Q: The target is an acyl carrier protein from Ruminiclostridium: MNDIKERVMKAIAKNALINADKVTEESWIGRDHGIDSIKLVELIIDLEDEFDIEVDTGSLSHQNFANVDLITEYITSKLESR

The starting binder is an antibody Fv: VH: QVQLQQSGADLVRPGASVKLSCTASGFTFARYYIHWVKQRPEQGLEWIGRIRARRGRTKYAPKFQDKATLTADTSSNTAYLQLSSLTSEDTAVYYCGRNYIIDSWGQGTTLTVSS VL: DIVMTQSQKLMSTSVGDRVSITCKASQIISDMVAWYQQKPGQSPKPLIYLASKRYTGVPDRFTGSGSGTDFTLTINNVQSDDLADYFCLQDYKDPYTFGAGTKLELK

Modelled complex:
């Protein structure tokens, strides 16, 4: 079980204001769940809190946050390199 | 309504210290970064650093690491900028700003350092 | 530190004109640029974030464009109320850095 991925998916659901069941491992947060640029800032704040990490300032514009897999990979990388 | 209310103008002597305040309303204070920015007419706008009260996270511009101390008090929803060993170069208007991408600014506090 | 260069310090214009204010970053910063308006004695007012996104309440005659290193704030149909200083800010990398500003005035 990938605990990081499940926690990422819950954070996405919260910020998209949808039921957690609607977020899948294949979800694209903008296209599928309507997370625009403002909601992305809120999601990143939630992820920083959830995982006790600091997201690099430039990451808002990167594809790192486009979908569940990319976000999970970014979070995992931050946790492993600290 | 998001609002950042800063402390009033201050006049201080060289060598002293001062503590400027920025009181938040209309949002969850502890959740968001609060930035501090210095403005002088000839030097423009300079980012001092940011603080996030939740988890006590701070970051400073290298230029200000020995000059500025950022603190926050969640019980009063207030962020503080302390400036030490004041000189005439510290005479400026100081702004606080909110969020990862600065989306709201306080009205500014004018600090005058005069011998 | 990333240097944000606004090569135009002063621009003269007329009401109704289209004005473009430029900002160049010393390295690639993707779209992590914000634009602010500041009038004398006032705090900066947010206009644009992420190079092209307008804040709520900002008139659509203000548009931002660019990515990488070259960014532009365009003001269509300039109004007298638009006469102010305009600053870019990069929020890509710490420390955040500002352009020196471009003052917009009437001819």
């Amino acid at each position: 079980m990938n605990d990081i991925k499940e926690r990422v998916m819950k954070a996405i659901a919260k910020n998209a204001l949808i039921n957690a069941d609607k977020v899948t491992e294949e979800s694209w947060i903008g296209r599928d769940h309507g997370i625009d640029s403002i909601k992305l800032v809120e999601l990143i704040i939630d992820l920083e809190d959830e995982f006790d990490i600091e997201v690099d300032t430039g990451s808002l514009s990167h594809q790192n946050f486009a979908n569940v897999d990319l976000i999970t990979e970014y979070i995992t990388s931050k946790l492993e390199s600290r | 309504q998001v609002q950042l209310q800063q402390s009033g103008a201050d006049l201080v002597r060289p060598g002293a210290s001062v503590k400027l305040s920025c009181t938040a309303s209309g949002f969850t204070f502890a959740r968001y970064y609060i930035h501090w920015v210095k403005q002088r007419p000839e030097q423009g706008l300079e980012w001092i650093g940011r603080i996030r009260a939740r988890r006590g996270r701070t970051k400073y511009a290298p230029k200000f690491q020995d000059k500025a101390t950022l603190t926050a008090d969640t019980s009063s929803n207030t962020a503080y900028l302390q400036l030490s060993s004041l000189t005439s170069e510290d005479t400026a208007v100081y702004y606080c700003g909110r969020n990862y991408i600065i989306d709201s600014w306080g009205q500014g506090t004018t600090l005058t350092v005069s011998s | 530190d990333i240097v944000m260069t606004q090569s135009q310090k002063l621009m003269s214009t007329s009401v109704g004109d289209r004005v473009s204010i430029t900002c160049k970053a010393s390295q690639i910063i993707s779209d992590m640029v914000a634009w602010y308006q500041q009038k004398p004695g006032q705090s900066p007012k947010p206009l644009i974030y992420l190079a092209s996104k307008r804040y709520t309440g900002v008139p659509d005659r203000f548009t931002g464009s660019g990515s990488g290193t070259d960014f532009t704030l365009t003001i269509n149909n300039v109004q007298s109320d638009d006469l102010a200083d305009y600053f870019c800010l990069q929020d890509y990398k710490d420390p955040y850095t500002f352009g020196a500003g471009t003052k917009l005035e009437l001819k």

Where do they meet?

A: The site includes an acidic helical face (E42, D46, E48, D49) with hydrophobic I44 and I45, a loop carrying D52 and E54, and a helical stretch around T57 and L60. All structures and binding effects here are computed, not measured. Binder residues are marked VH or VL, and unmarked ones are the target's. Numbering is sequential along each chain, with no antibody scheme.

Q: What does VL S30G + VL D91E do?

A: Predicted affinity is higher, and this design becomes the current lead. VL G30 gives up a marginal contact with S61, while the longer VL E91 grazes G58 as well as T57. These faint contacts do not explain the gain.

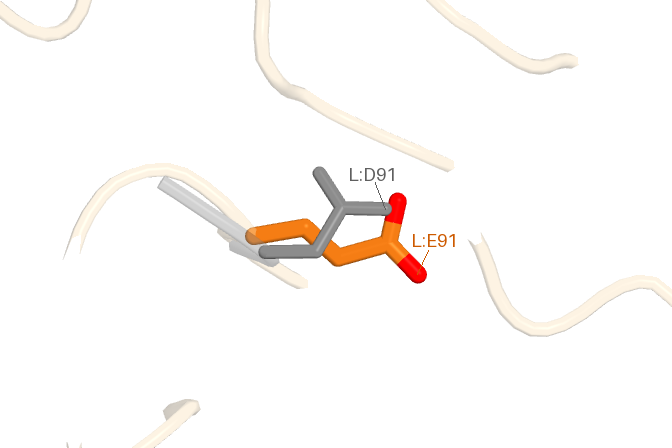
VL D91E, with no target residue near enough to draw; close-ups show old side chains gray, new ones orange and target residues blue. In every panel, a dashed line is a polar contact in that particular model; the text goes by what most predictions agree on, which may be fewer bonds.

Q: And VH R31A + VL Y92K?

A: The calculation strongly disfavors it and finds no reliable binding arrangement. In the lead, VH R31 forms salt bridges with E42 and D46, and VL Y92 rests against G58. Alanine cannot pair with those acids, a plausible cost, though either substitution could be responsible.

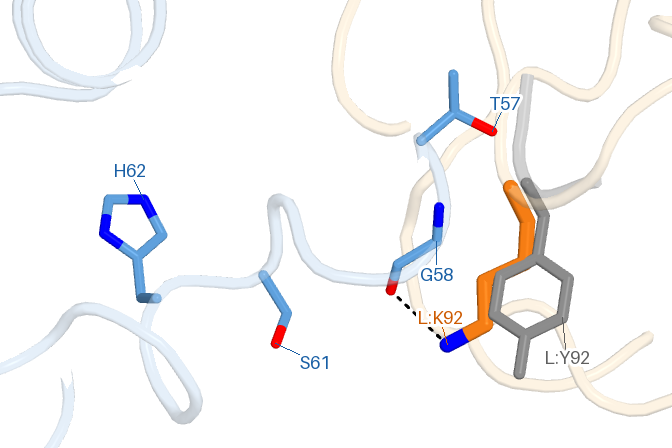
VL Y92K beside target T57, G58, S61 and H62.

Q: What about VH R52K + VH T58I + VH Y100L?

A: The modelled interaction gets stronger, so all three carry forward. VH K52 keeps the salt bridges to E48 and D49 and adds a hydrogen bond to the I45 backbone. VH L100 lies against T57 and L60, giving up tyrosine's hydrogen bonds and wider packing, while VH Y33 settles against I45 and E48. VH position 58 makes no lasting contact either way. No single substitution can take the credit.

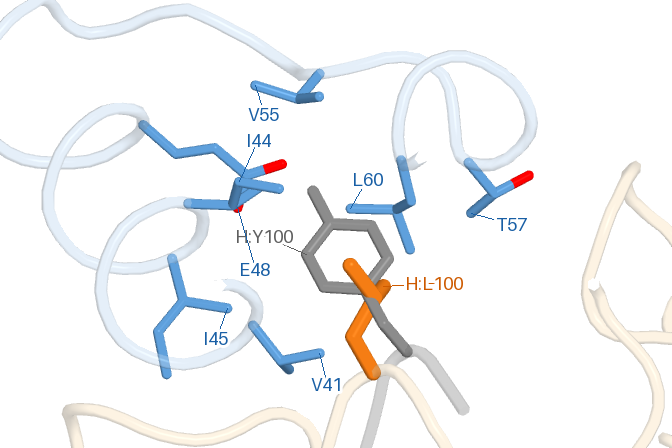
VH Y100L among target V41, I44, I45, E48, T57 and L60.

Q: How does VH R55L + VL Y92V fare?

A: Predicted affinity is lower than the current lead's. VH L55 still touches D49 and D52 but loses arginine's salt bridge to D52 and hydrogen bond to the D49 backbone. VL V92 keeps a backbone hydrogen bond to T57 but lets go of G58. Either loss may matter.

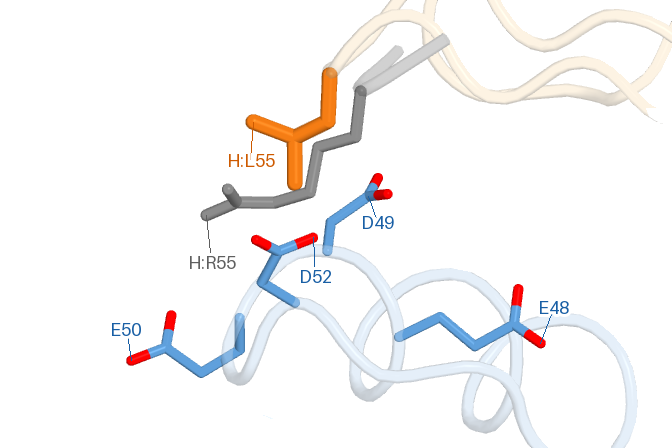
VH R55L near target E48, D49, E50 and D52.

Q: And VH R54Y + VH R55N + VH K59N?

A: This is computed to be unfavorable. Salt bridges to D49, D52 and E54 give way to tyrosine packing against D49 and asparagine hydrogen bonds to D49 and E54. Removing so much positive charge together probably suits this acidic patch poorly.

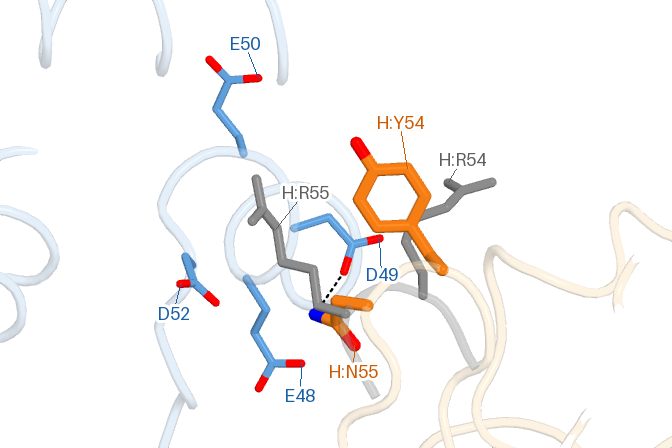
VH R54Y + VH R55N near target E48, D49 and D52.

Q: What happens with VH L100T + VL D31Y + VL Y55R?

A: Predicted affinity is about the same, and the lead stays. The smaller, more polar VH T100 loses leucine's packing and only brushes T57. VL Y31 newly reaches S61 and the L60 backbone, and VL R55 grazes I38. Gains and losses may cancel.

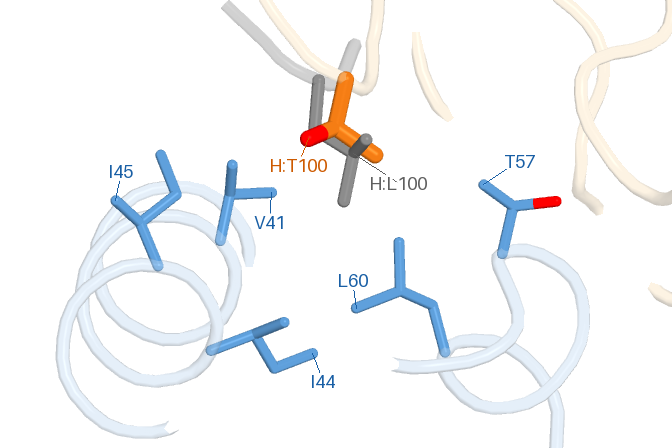
VH L100T among target V41, I44, I45, T57 and L60.

Q: And with VH Y32D + VH K59R?

A: The modelled interaction gets weaker. VH Y32 hydrogen-bonds to E42 and lies against E42 and I45, whereas aspartate puts a negative charge beside E42. VH R59 preserves the salt bridge to E54, so repulsion and lost packing at VH position 32 are the likelier causes.

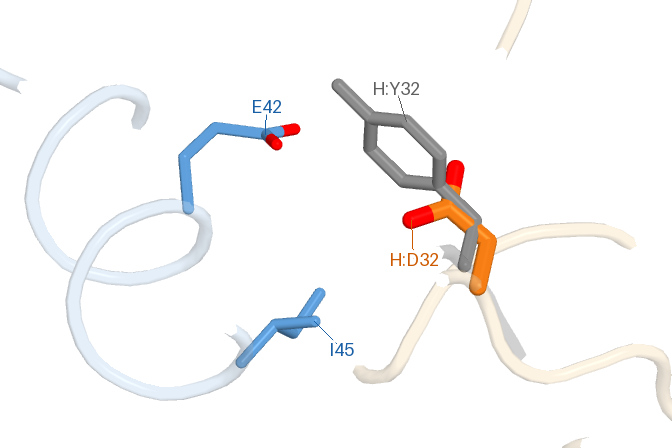
VH Y32D beside target E42 and I45.

Q: What about VH R31S + VH Y33I?

A: It is strongly disfavored by the calculation, which cannot place the binder with confidence. In the lead, VH R31 engages N15, E42, I45 and D46, while VH Y33 covers I45 and hydrogen-bonds to E48. Serine lacks arginine's charge and reach, and isoleucine lacks tyrosine's ring and hydroxyl, so the hold on this helix presumably suffers.

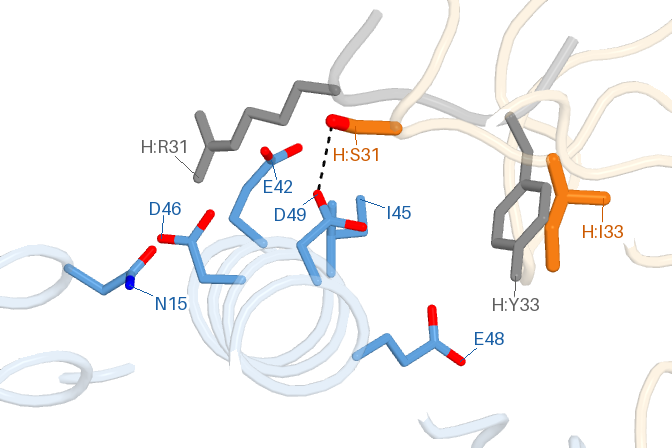
VH R31S + VH Y33I with target N15, E42, I45, D46 and E48.

Q: How does VH R57I + VL D31H compare?

A: Predicted affinity is lower. VH R57 pairs with D52 and hydrogen-bonds to the backbones of E48 and I53; isoleucine can do neither and merely skims E48 and E54. VL position 31 has no stable contact before or after, which points to the lost arginine.

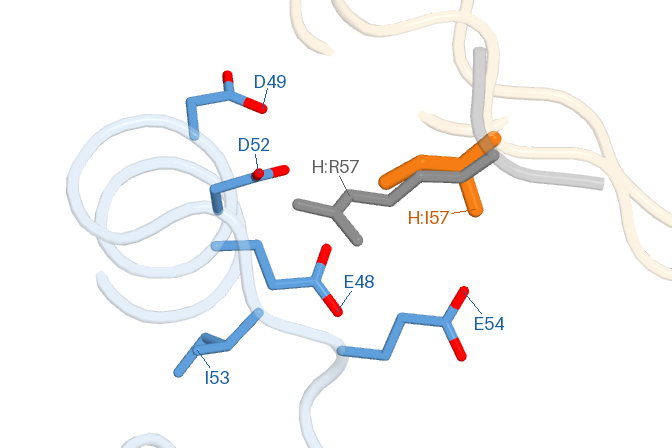
VH R57I near target E48, D52, I53 and E54.

Q: And VH K52G + VH N99T?

A: The modelled interaction gets much weaker. Glycine removes the salt bridges from VH K52 to E48 and D49, along with its hydrogen bond to the I45 backbone. VH T99 sits more firmly against V41 than asparagine does, but VH R31 loses its salt bridge to E42. The missing lysine is probably the main cost.

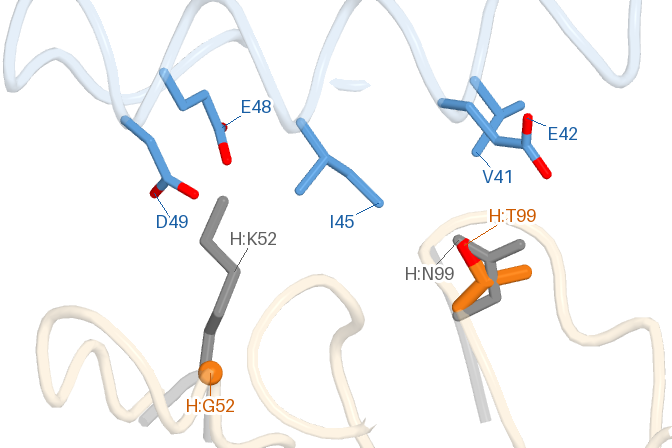
VH K52G + VH N99T with target V41, E42, I45, E48 and D49.

Q: What does VH Y33N + VH R55N do?

A: Predicted affinity is essentially unchanged, and the lead is kept. VH N33 loses tyrosine's contacts with I45 and E48, and VH N55 only grazes D52, without a salt bridge. New backbone hydrogen bonds, from VH R31 to E42 and VH R57 to D52, may compensate. Neither VH Y33 nor VH R55 appears indispensable.

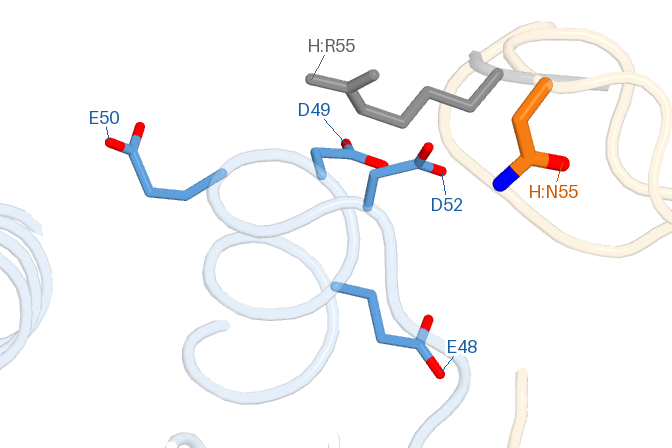
VH R55N near target E48, D49, E50 and D52.

Q: And VH R31K + VH Y33I?

A: This is computed to be highly unfavorable. VH K31 keeps I45 and the D46 salt bridge, but loses N15 and E42 and sits near the positive K14. VH I33 makes no lasting contact. Since asparagine is tolerated at VH position 33, the loss of arginine's broad guanidinium group is a likely cause, though isoleucine may carry its own penalty.

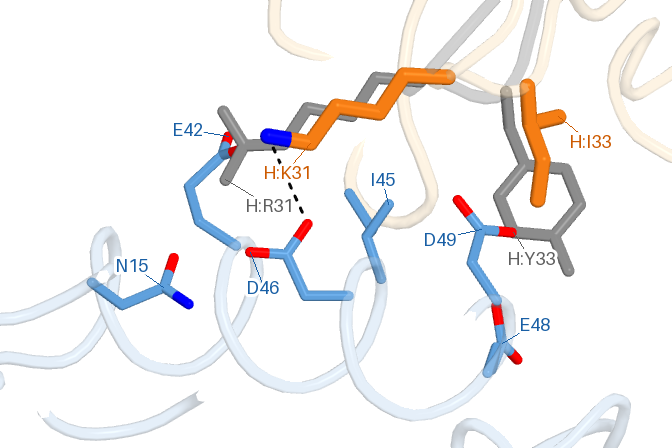
VH R31K + VH Y33I with target N15, E42, I45, D46 and E48.

Q: How about VH I101L + VL M32I?

A: The calculation favors it, making it the current lead. VH L101 keeps V41 and also reaches L60. VL I32 touches G58, L60 and S61, where methionine meets only L60. Both positions stay hydrophobic, so a better fit around L60 plausibly explains the gain, even as VH R54 loses its salt bridge to D49.

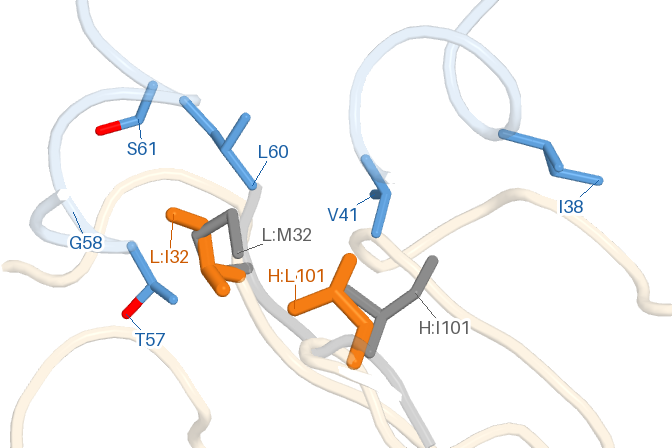
VH I101L + VL M32I among target V41, G58, L60 and S61.

Q: What happens with VH R54K + VH R55K?

A: Predicted affinity is lower. Both lysines rest against D49, but VH K55 loses arginine's salt bridge to D52 and hydrogen bond to the D49 backbone. Charge is conserved, so side-chain geometry may matter. Those lost bonds are an incomplete explanation, since an earlier design with VH N55 does without them.

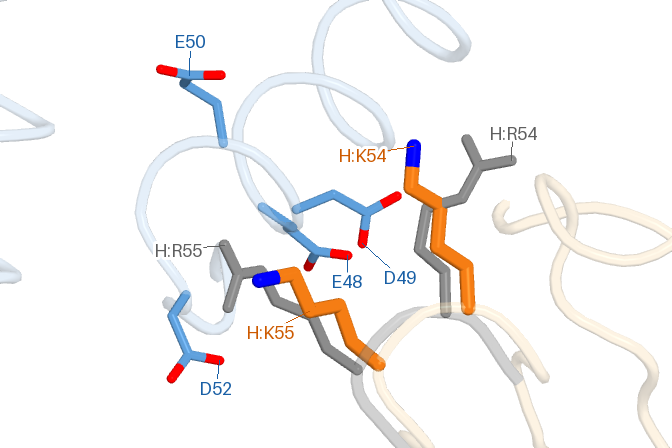
VH R54K + VH R55K near target E48, D49 and D52.

Q: And VH L100V + VL L50D?

A: The modelled interaction gets far weaker. The shorter VH V100 loses leucine's packing against I45 and T57, only brushing V41 and L60. VL D50, like the leucine it replaces, hardly meets S37. Threonine at VH position 100 is tolerated in another combination, so adding negative charge against an acidic target may be the larger cost, but the contacts do not settle it.

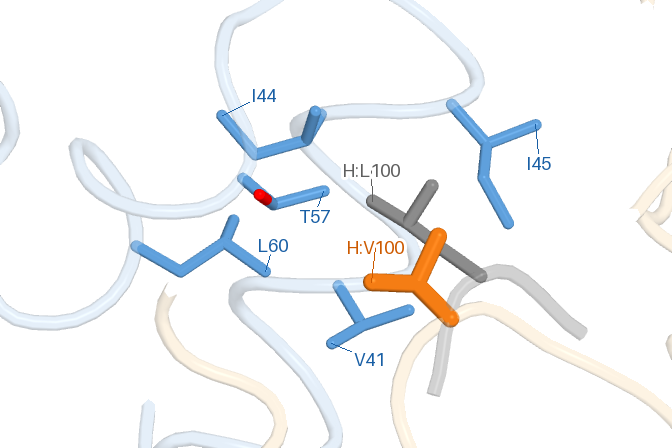
VH L100V among target V41, I44, I45, T57 and L60.

Q: Which design is best overall?

A: The one carrying VH R52K + VH T58I + VH Y100L + VH I101L + VL S30G + VL M32I + VL D91E. Its predicted affinity is much higher than the starting design's, and its interface is modelled with confidence.

Its sequence is: VH: QVQLQQSGADLVRPGASVKLSCTASGFTFARYYIHWVKQRPEQGLEWIGRIKARRGRIKYAPKFQDKATLTADTSSNTAYLQLSSLTSEDTAVYYCGRNLLIDSWGQGTTLTVSS VL: DIVMTQSQKLMSTSVGDRVSITCKASQIIGDIVAWYQQKPGQSPKPLIYLASKRYTGVPDRFTGSGSGTDFTLTINNVQSDDLADYFCLQEYKDPYTFGAGTKLELK

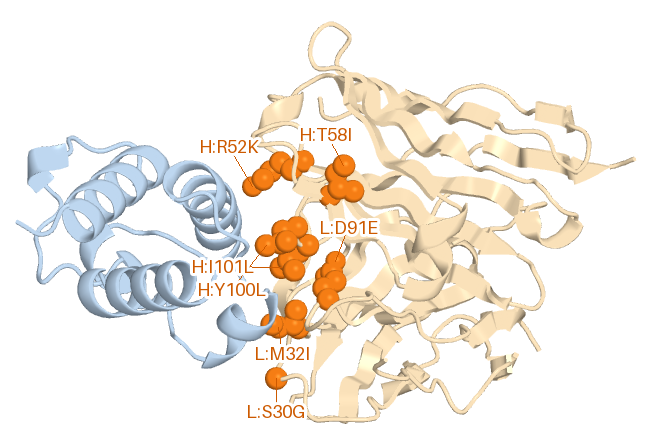
The final complex, with the target pale blue, the binder pale orange and the side chains that differ from the start as orange spheres.

Q: What does this target want from a binder?

A: The predictions favor long, positive side chains along the acidic face: VH R31 at E42 and D46, VH K52 at E48 and D49, and VH R57 at D52 and the nearby backbone. They also favor aromatic VH Y32 over E42 and I45, and aliphatic VH L100, VH L101 and VL I32 across V41, I45, T57 and L60, with the VL Y92 backbone bonding to T57 and G58.

They disfavor designs that replace VH R31, even with lysine, strip VH K52 or VH R57, neutralize several basic residues together, or put an acid beside E42. VH Y33 and VH R55 allow some latitude, tolerating asparagine as a pair. Because every design combines substitutions, each position's role remains an inference.